Side-chain replacements in a minibinder against an Lrp/AsnC ligand binding domain

The target was an Lrp/AsnC ligand binding domain-containing protein from Chloroflexota.

Target sequence: MANKAYILVTTETALTQSVVKRLKEVHAVVDVHEVLGPYDIVVEIEAPTHEDLVAALRHDIRPIKGVTSTVTCTWL

Starting binder sequence: SAERYIRIIESALRLVERHHGPGSAEARLARFLYDLTVRRLRAERSEEGRRRIARGYLSVARVLLARPPQ

Structure prediction before any mutation:
Amino acid sequence: MANKAYILVTTETALTQSVVKRLKEVHAVVDVHEVLGPYDIVVEIEAPTHEDLVAALRHDIRPIKGVTSTVTCTWL
Amino acid sequence: SAERYIRIIESALRLVERHHGPGSAEARLARFLYDLTVRRLRAERSEEGRRRIARGYLSVARVLLARPPQ
Repeated sequence: MANKAYILVTTETALTQSVVKRLKEVHAVVDVHEVLGPYDIVVEIEAPTHEDLVAALRHDIRPIKGVTSTVTCTWL
Repeated sequence: SAERYIRIIESALRLVERHHGPGSAEARLARFLYDLTVRRLRAERSEEGRRRIARGYLSVARVLLARPPQ
């Protein structure tokens, strides 16, 4: 079974929409929802392994221009 | 005060847990945010701020409840 996690993302104020757009291009990302603070975006990610989830967060999500912080809430 | 809003968001947490199961990724996210939101509600001095904080939690809960259960 695939591993699933939710990521809470905070963005620079002016860049939330561009971050949403870039997140939708990330392979591991299943869904992206803009929410009301204190976080700006809820991201659902899936990958074959826990290590793949960590790699997606580190290499594909955190480097997106405008992402100021991420919190990973759960691993299945 | 803060306790009223804590009961409201706890009700939302229970709905997420019932809908997806208490071990689900959705329930785990909702529990994590619940704990943080309780701290924010207790620190907030204004009723208007408490309402805003609770609405933030409920917006995430609504997103999670829109997802079909496993």

All structures and binding effects described here were computed, not measured.

In the first step, binding was examined for the V60Y variant, and the prediction was a loss relative to the starting design, which remained the incumbent, or best design so far. V60, on the binder's third helix, had rested against target V35 and V42. With tyrosine there, the complex could not be modeled reliably, suggesting that the aromatic ring was too large for this hydrophobic site.

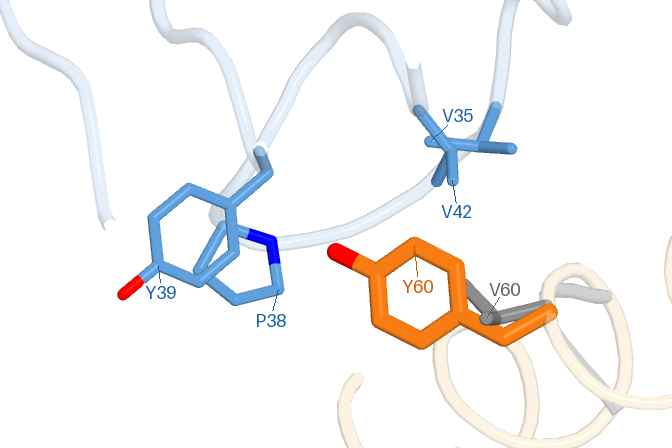
V60Y beside target V35, P38, Y39 and V42, with the old side chain in gray, the new one in orange and target residues in blue. The close-ups each come from a single predicted structure, whose polar contacts are dashed; the text goes by what most predictions agree on, which may be fewer bonds.

Swapping in E26D/L29A/S59Q left a weaker predicted binder, which was set aside. On the second helix, E26 had formed a salt bridge with target K4 and a hydrogen bond with Y6, while L29 lay against target Y6, L8 and C73. On the third, S59 had hydrogen-bonded to the backbone of target L36. The variant had no dependable placement, and the shorter acid, the smaller hydrophobe or the longer amide could each have been responsible.

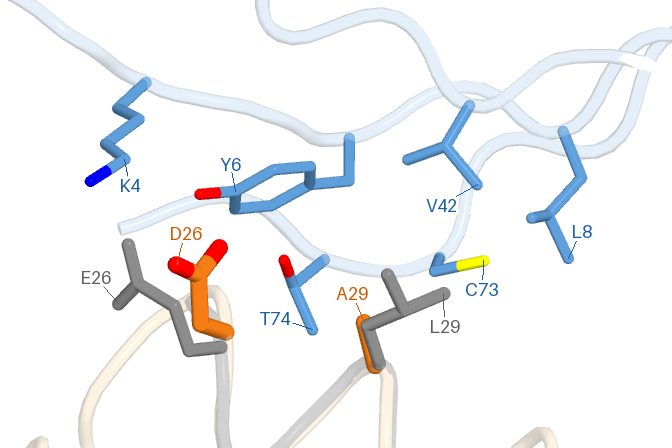
L29A and E26D laid onto the earlier pose, near target K4, Y6, L8 and C73.

Carrying H19R, the binder was predicted to bind far better, and it became the incumbent. Position 19, on the first helix, made no lasting contact with the target as either histidine or arginine, so the contacts did not explain the gain.

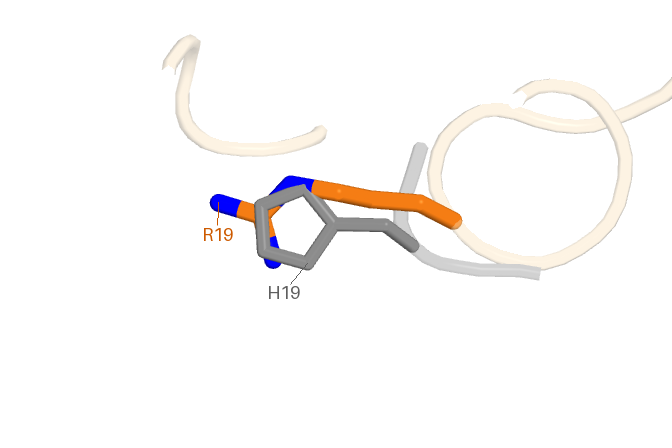
H19R, with no target residue close enough to be drawn.

When L64R was modeled, the complex was strongly destabilized, and the replacement was dropped. L64, on the third helix, had lain against target Y6, whereas the arginine variant found no convincing pose. A long, charged side chain was probably a poor substitute for nonpolar packing against that ring.

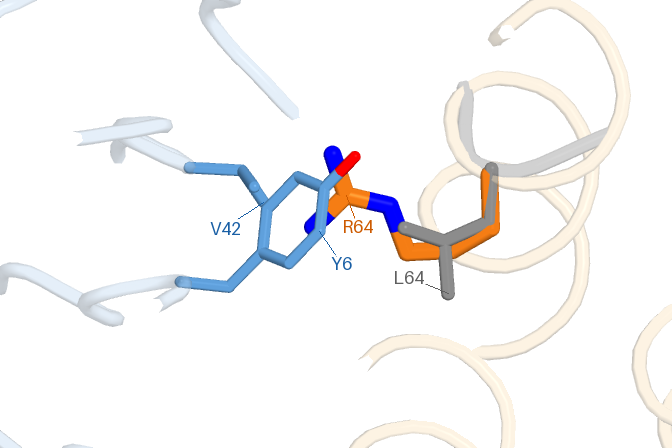
L64R laid onto the earlier pose, near target Y6 and V42.

The L29V/L36I/R55H variant was set against the incumbent, and its predicted binding was far inferior. Binder L29 had contacted target Y6, L8 and C73, binder L36 had grazed target Y39, and binder R55 had leaned on target L36. No reliable complex emerged, and the variant was discarded. Two β-branched residues may have sat badly in the second helix, although no replacement could be singled out.

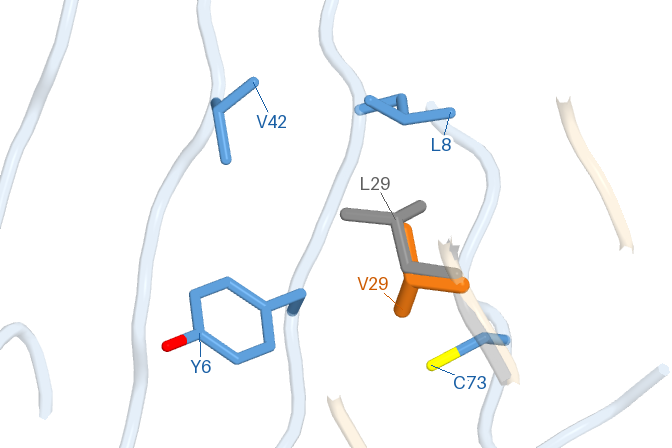
L29V laid onto the earlier pose, near target Y6, L8, V42 and C73.

Binding was next examined for L36F/V60A/R67E, and the prediction was a large loss, so the incumbent stood. The step enlarged the binder residue beside target Y39, shrank the one against target V35 and V42, and reversed the charge of binder R67, a loop residue that had formed salt bridges with target D31 and E44. The variant's placement was uncertain. Repulsion from those acids was plausible, but could not be separated from the packing changes.

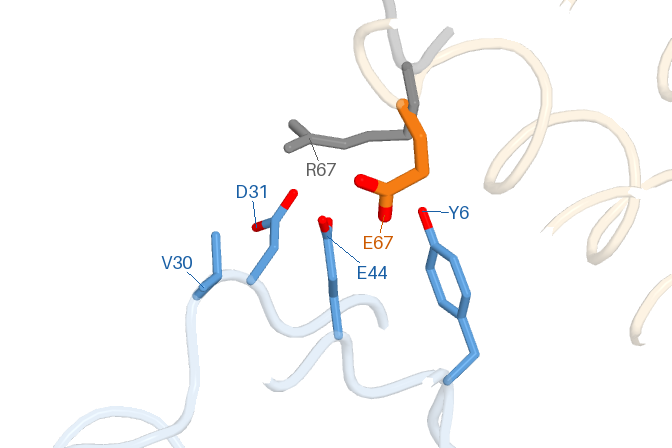
R67E laid onto the earlier pose, near target Y6, D31 and E44.

Swapping in A54V/R55E gave a stronger predicted binder, and both third-helix replacements were carried forward. Position 54 had no steady contact with the target before or after, and E55 only brushed target L36, against which R55 had packed. The contacts thus offered no clear reason for the gain, nor for crediting either replacement.

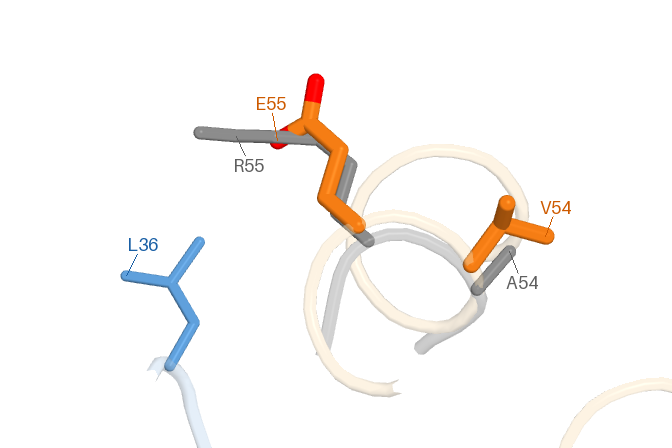
R55E and A54V, with target L36.

Carrying Y57F, the binder was predicted to bind about as well as the incumbent, which was retained. Neither aromatic residue at this third-helix position engaged the target, and the hydroxyl appeared dispensable. Elsewhere, binder S59 gained contact with target V35, while binder A25 lost contact with target K4.

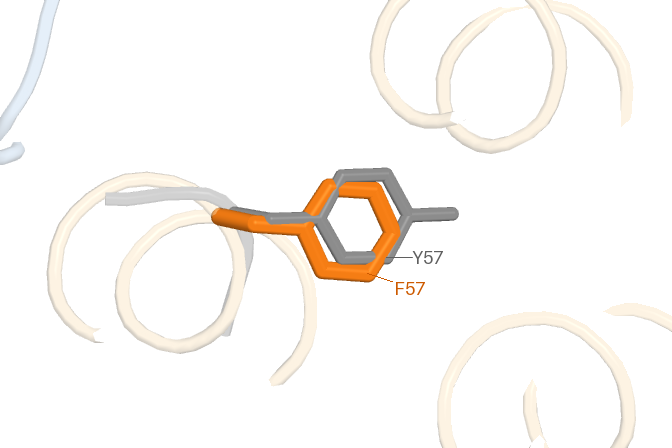
Y57F, with no target residue close enough to be drawn.

When A25L was modeled, the complex was destabilized, and alanine was kept. A25, on the second helix, had sat against target K4 and Y6, and leucine additionally reached target A5 and C73. Binder S59 gained contact with target V35, but binder F32 lost its contact with target C73. The larger side chain may have disturbed the seating of the helix on the target's strands.

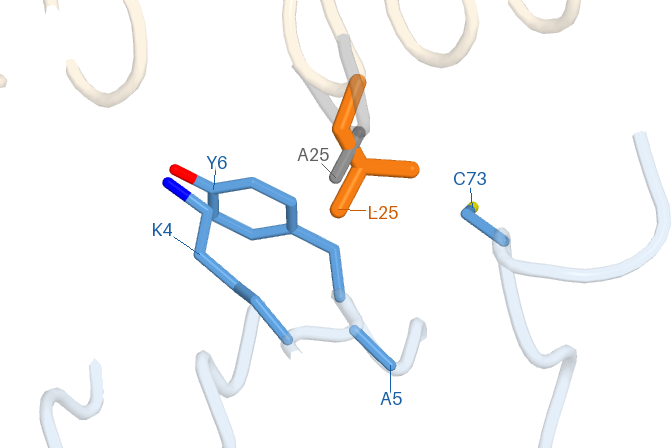
A25L among target K4, A5, Y6 and C73.

The A25S variant was compared with the incumbent, and its predicted binding was far poorer, so it too was rejected. The binder adopted a different pose, with S25 against target G37 instead of K4 and Y6. Taken with the leucine result, this suggested a close-fitting site that suited a residue both small and nonpolar.

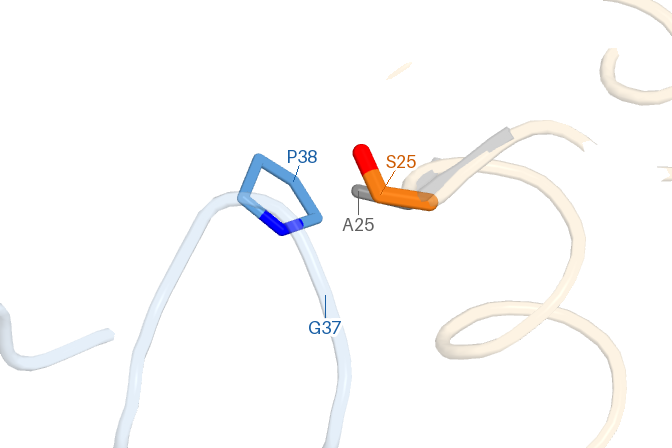
A25S near target G37 and P38, with the old binder laid onto the new pose.

For L29M/G56D, the computed result was a large loss in binding, and the incumbent stood. The pose again changed. Binder M29 met target L8, P38 and Y39, where leucine had met Y6, L8 and C73. Binder G56 had lightly touched target L36 and G37, whereas D56 lay against target Y6 and formed a salt bridge with K4, close to the like charge of E44. Either replacement might have displaced the binder, and the new salt bridge evidently did not compensate.

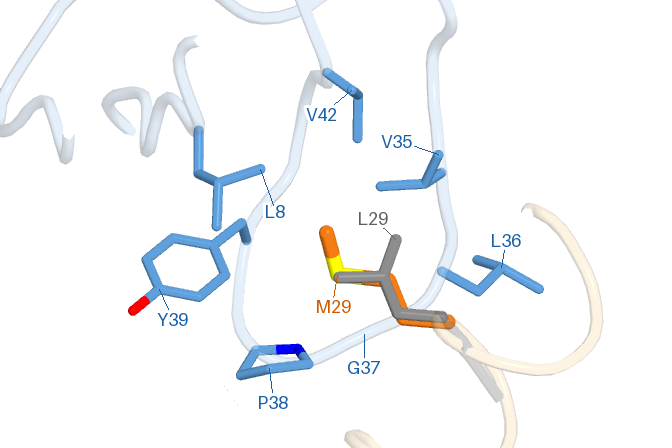
L29M near target L8, P38 and Y39, with the old binder laid onto the new pose.

Swapping in L29I alone left a much weaker predicted binder with no trustworthy pose, and leucine was retained. Isoleucine matches leucine in size and is similarly hydrophobic, but branches nearer the backbone. The site formed by target Y6, L8 and C73 therefore appeared to select for shape, consistent with the losses in the earlier variants altered at this position.

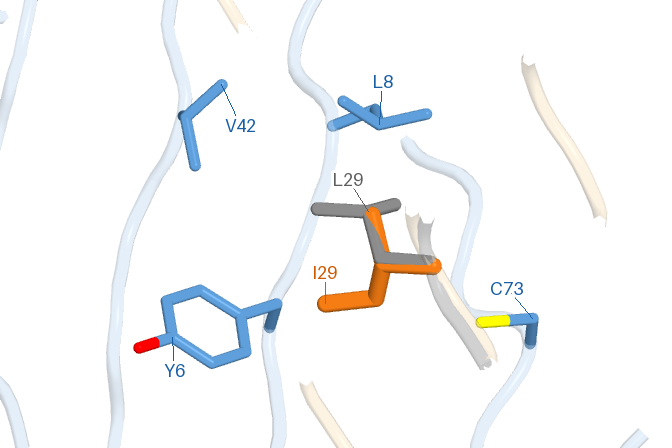
L29I laid onto the earlier pose, near target Y6, L8, V42 and C73.

Carrying I9V/L36E/R50Y, the binder was predicted to bind better, and it became the incumbent. Positions 9 and 50, on the first and third helices, had no persistent target contact before or after. Binder L36 had only grazed target Y39, whereas E36 lay against it and formed a hydrogen bond. A carboxylate is a good partner for a tyrosine hydroxyl, although this step alone could not assign the gain.

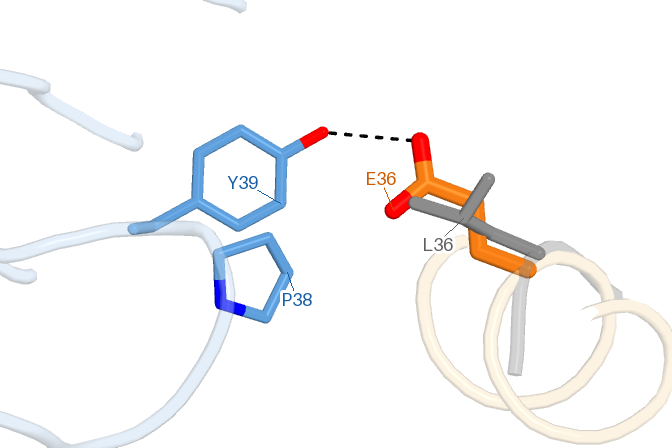
L36E beside target P38 and Y39.

When the reversal E36L was modeled, the complex was destabilized, and glutamate was kept. The hydrogen bond to target Y39 disappeared and the binder shifted to another pose, in which its L36 just reached target H33. Because V9 and Y50 were still present, this indicated that E36 itself contributed, at least in this background.

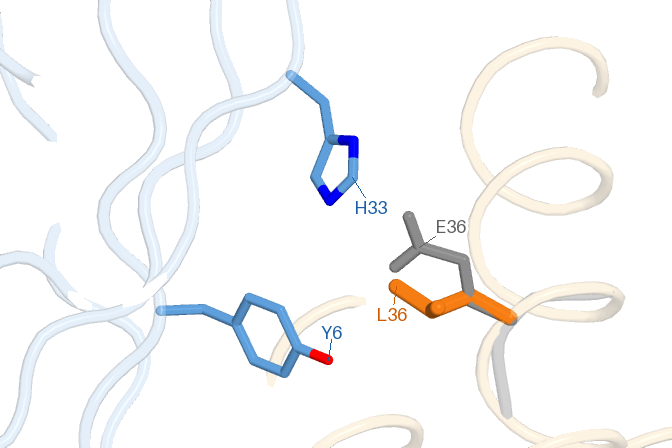
E36L near target Y6 and H33, with the old binder laid onto the new pose.

The F32M/E36M variant was set against the incumbent, and its predicted binding was far inferior, so it was not adopted. Binder F32, on the second helix, had covered target L8, V71 and C73. In an altered pose, M32 met target V35, and M36 met target Y6 and H33 rather than Y39. Losing the aromatic ring may have compounded the loss of the glutamate's hydrogen bond.

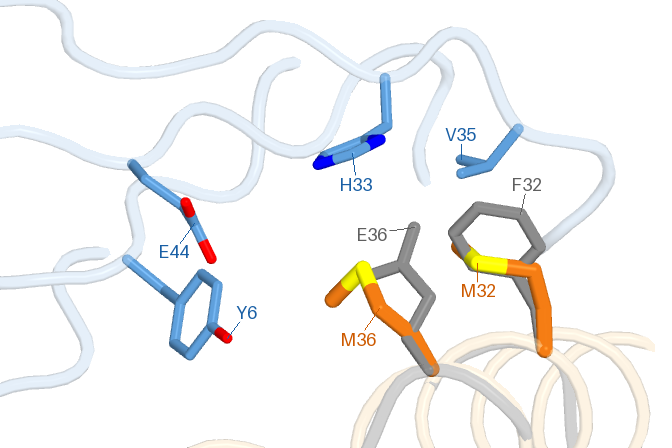
F32M and E36M near target Y6, H33, V35 and E44, with the old binder laid onto the new pose.

Binding was then examined for V60K, and the prediction was a large loss, leaving the incumbent unchanged. No credible pose was obtained. Lysine would have brought length and charge to target V35 and V42, and, together with the variants bearing tyrosine or alanine, the result suggested a need for a medium-sized hydrophobe.

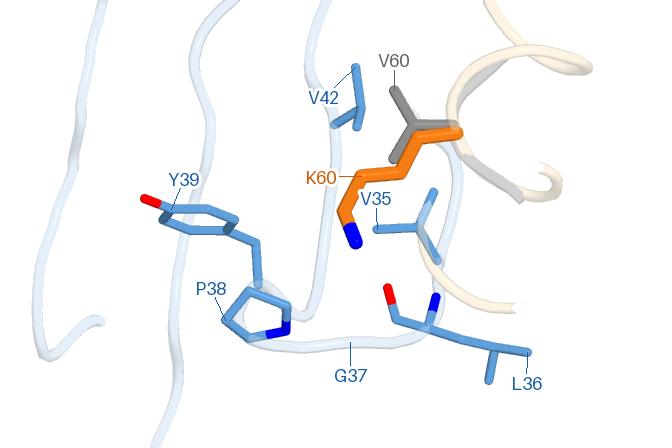
V60K laid onto the earlier pose, near target V35, L36, Y39 and V42.

Swapping in R4A/R45S left predicted binding about the same, and the incumbent was retained. Neither binder position, one on the first helix and one in a loop, held a steady contact with the target before or after, in keeping with the neutral result.

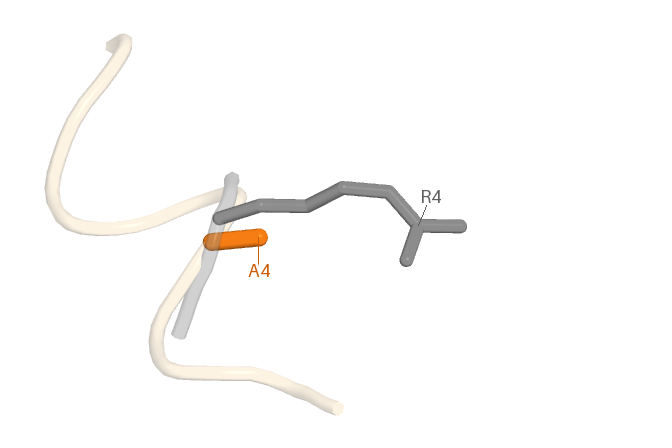
R4A, with no target residue close enough to be drawn.

Carrying A25K/L29R/L33V, the binder was predicted to bind far worse, and the variant was discarded. In the incumbent, A25 had touched target K4, Y6 and T74, L29 had met target Y6, L8 and C73, and L33 had met target L8 and Y39. The variant could not be placed with confidence. Two long, positive side chains and a shortened hydrophobe probably suited this largely nonpolar face poorly, although their effects were not separated.

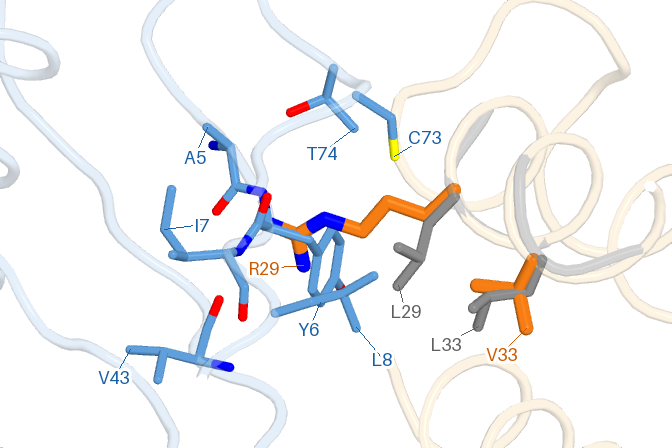
L29R and L33V laid onto the earlier pose, near target Y6, L8, C73 and T74.

The best design overall carried I9V/H19R/L36E/R50Y/A54V/R55E. It was predicted to bind far better than the starting design, and its interface was modeled with confidence.

Final binder sequence: SAERYIRIVESALRLVERRHGPGSAEARLARFLYDETVRRLRAERSEEGYRRIVEGYLSVARVLLARPPQ

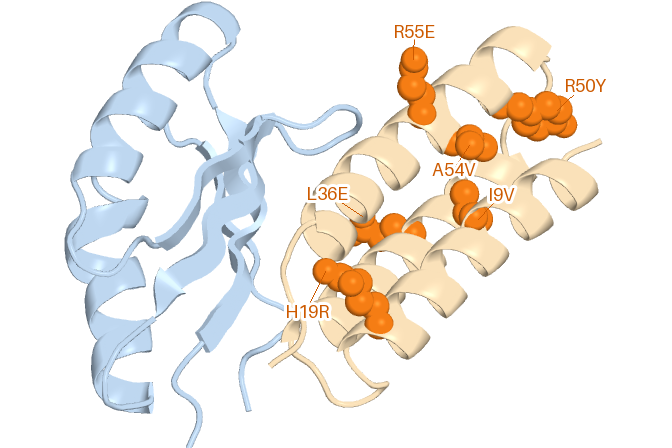
The final complex, with the target in pale blue, the binder in pale orange and side chains that differ from the start as orange spheres.

For this target, the predictions favored a closely fitted hydrophobic center on the binder's second and third helices. They preferred alanine at 25 against target K4, Y6 and T74, leucine at 29 against target Y6, L8 and C73, valine at 60 against target V35 and V42, and leucine at 64 against target Y6. Binder F32 and L33 extended this surface over target L8, although they were changed only in combination, while binder R40, E55 and V63 touched target P38, L36 and H33, respectively.

Around that center, the favored design paired binder E26 with target K4 and Y6, binder E36 with target Y39, binder S59 with the backbone of target L36, and binder R67 with target D31 and E44. Of these polar residues, only E36 was tested singly. The predictions also favored arginine at 19, for reasons the contacts did not reveal. They argued against added bulk or polarity at 25, a change of shape at 29, an aromatic ring at 60, positive charge at 60 or 64, and a nonpolar residue in place of E36.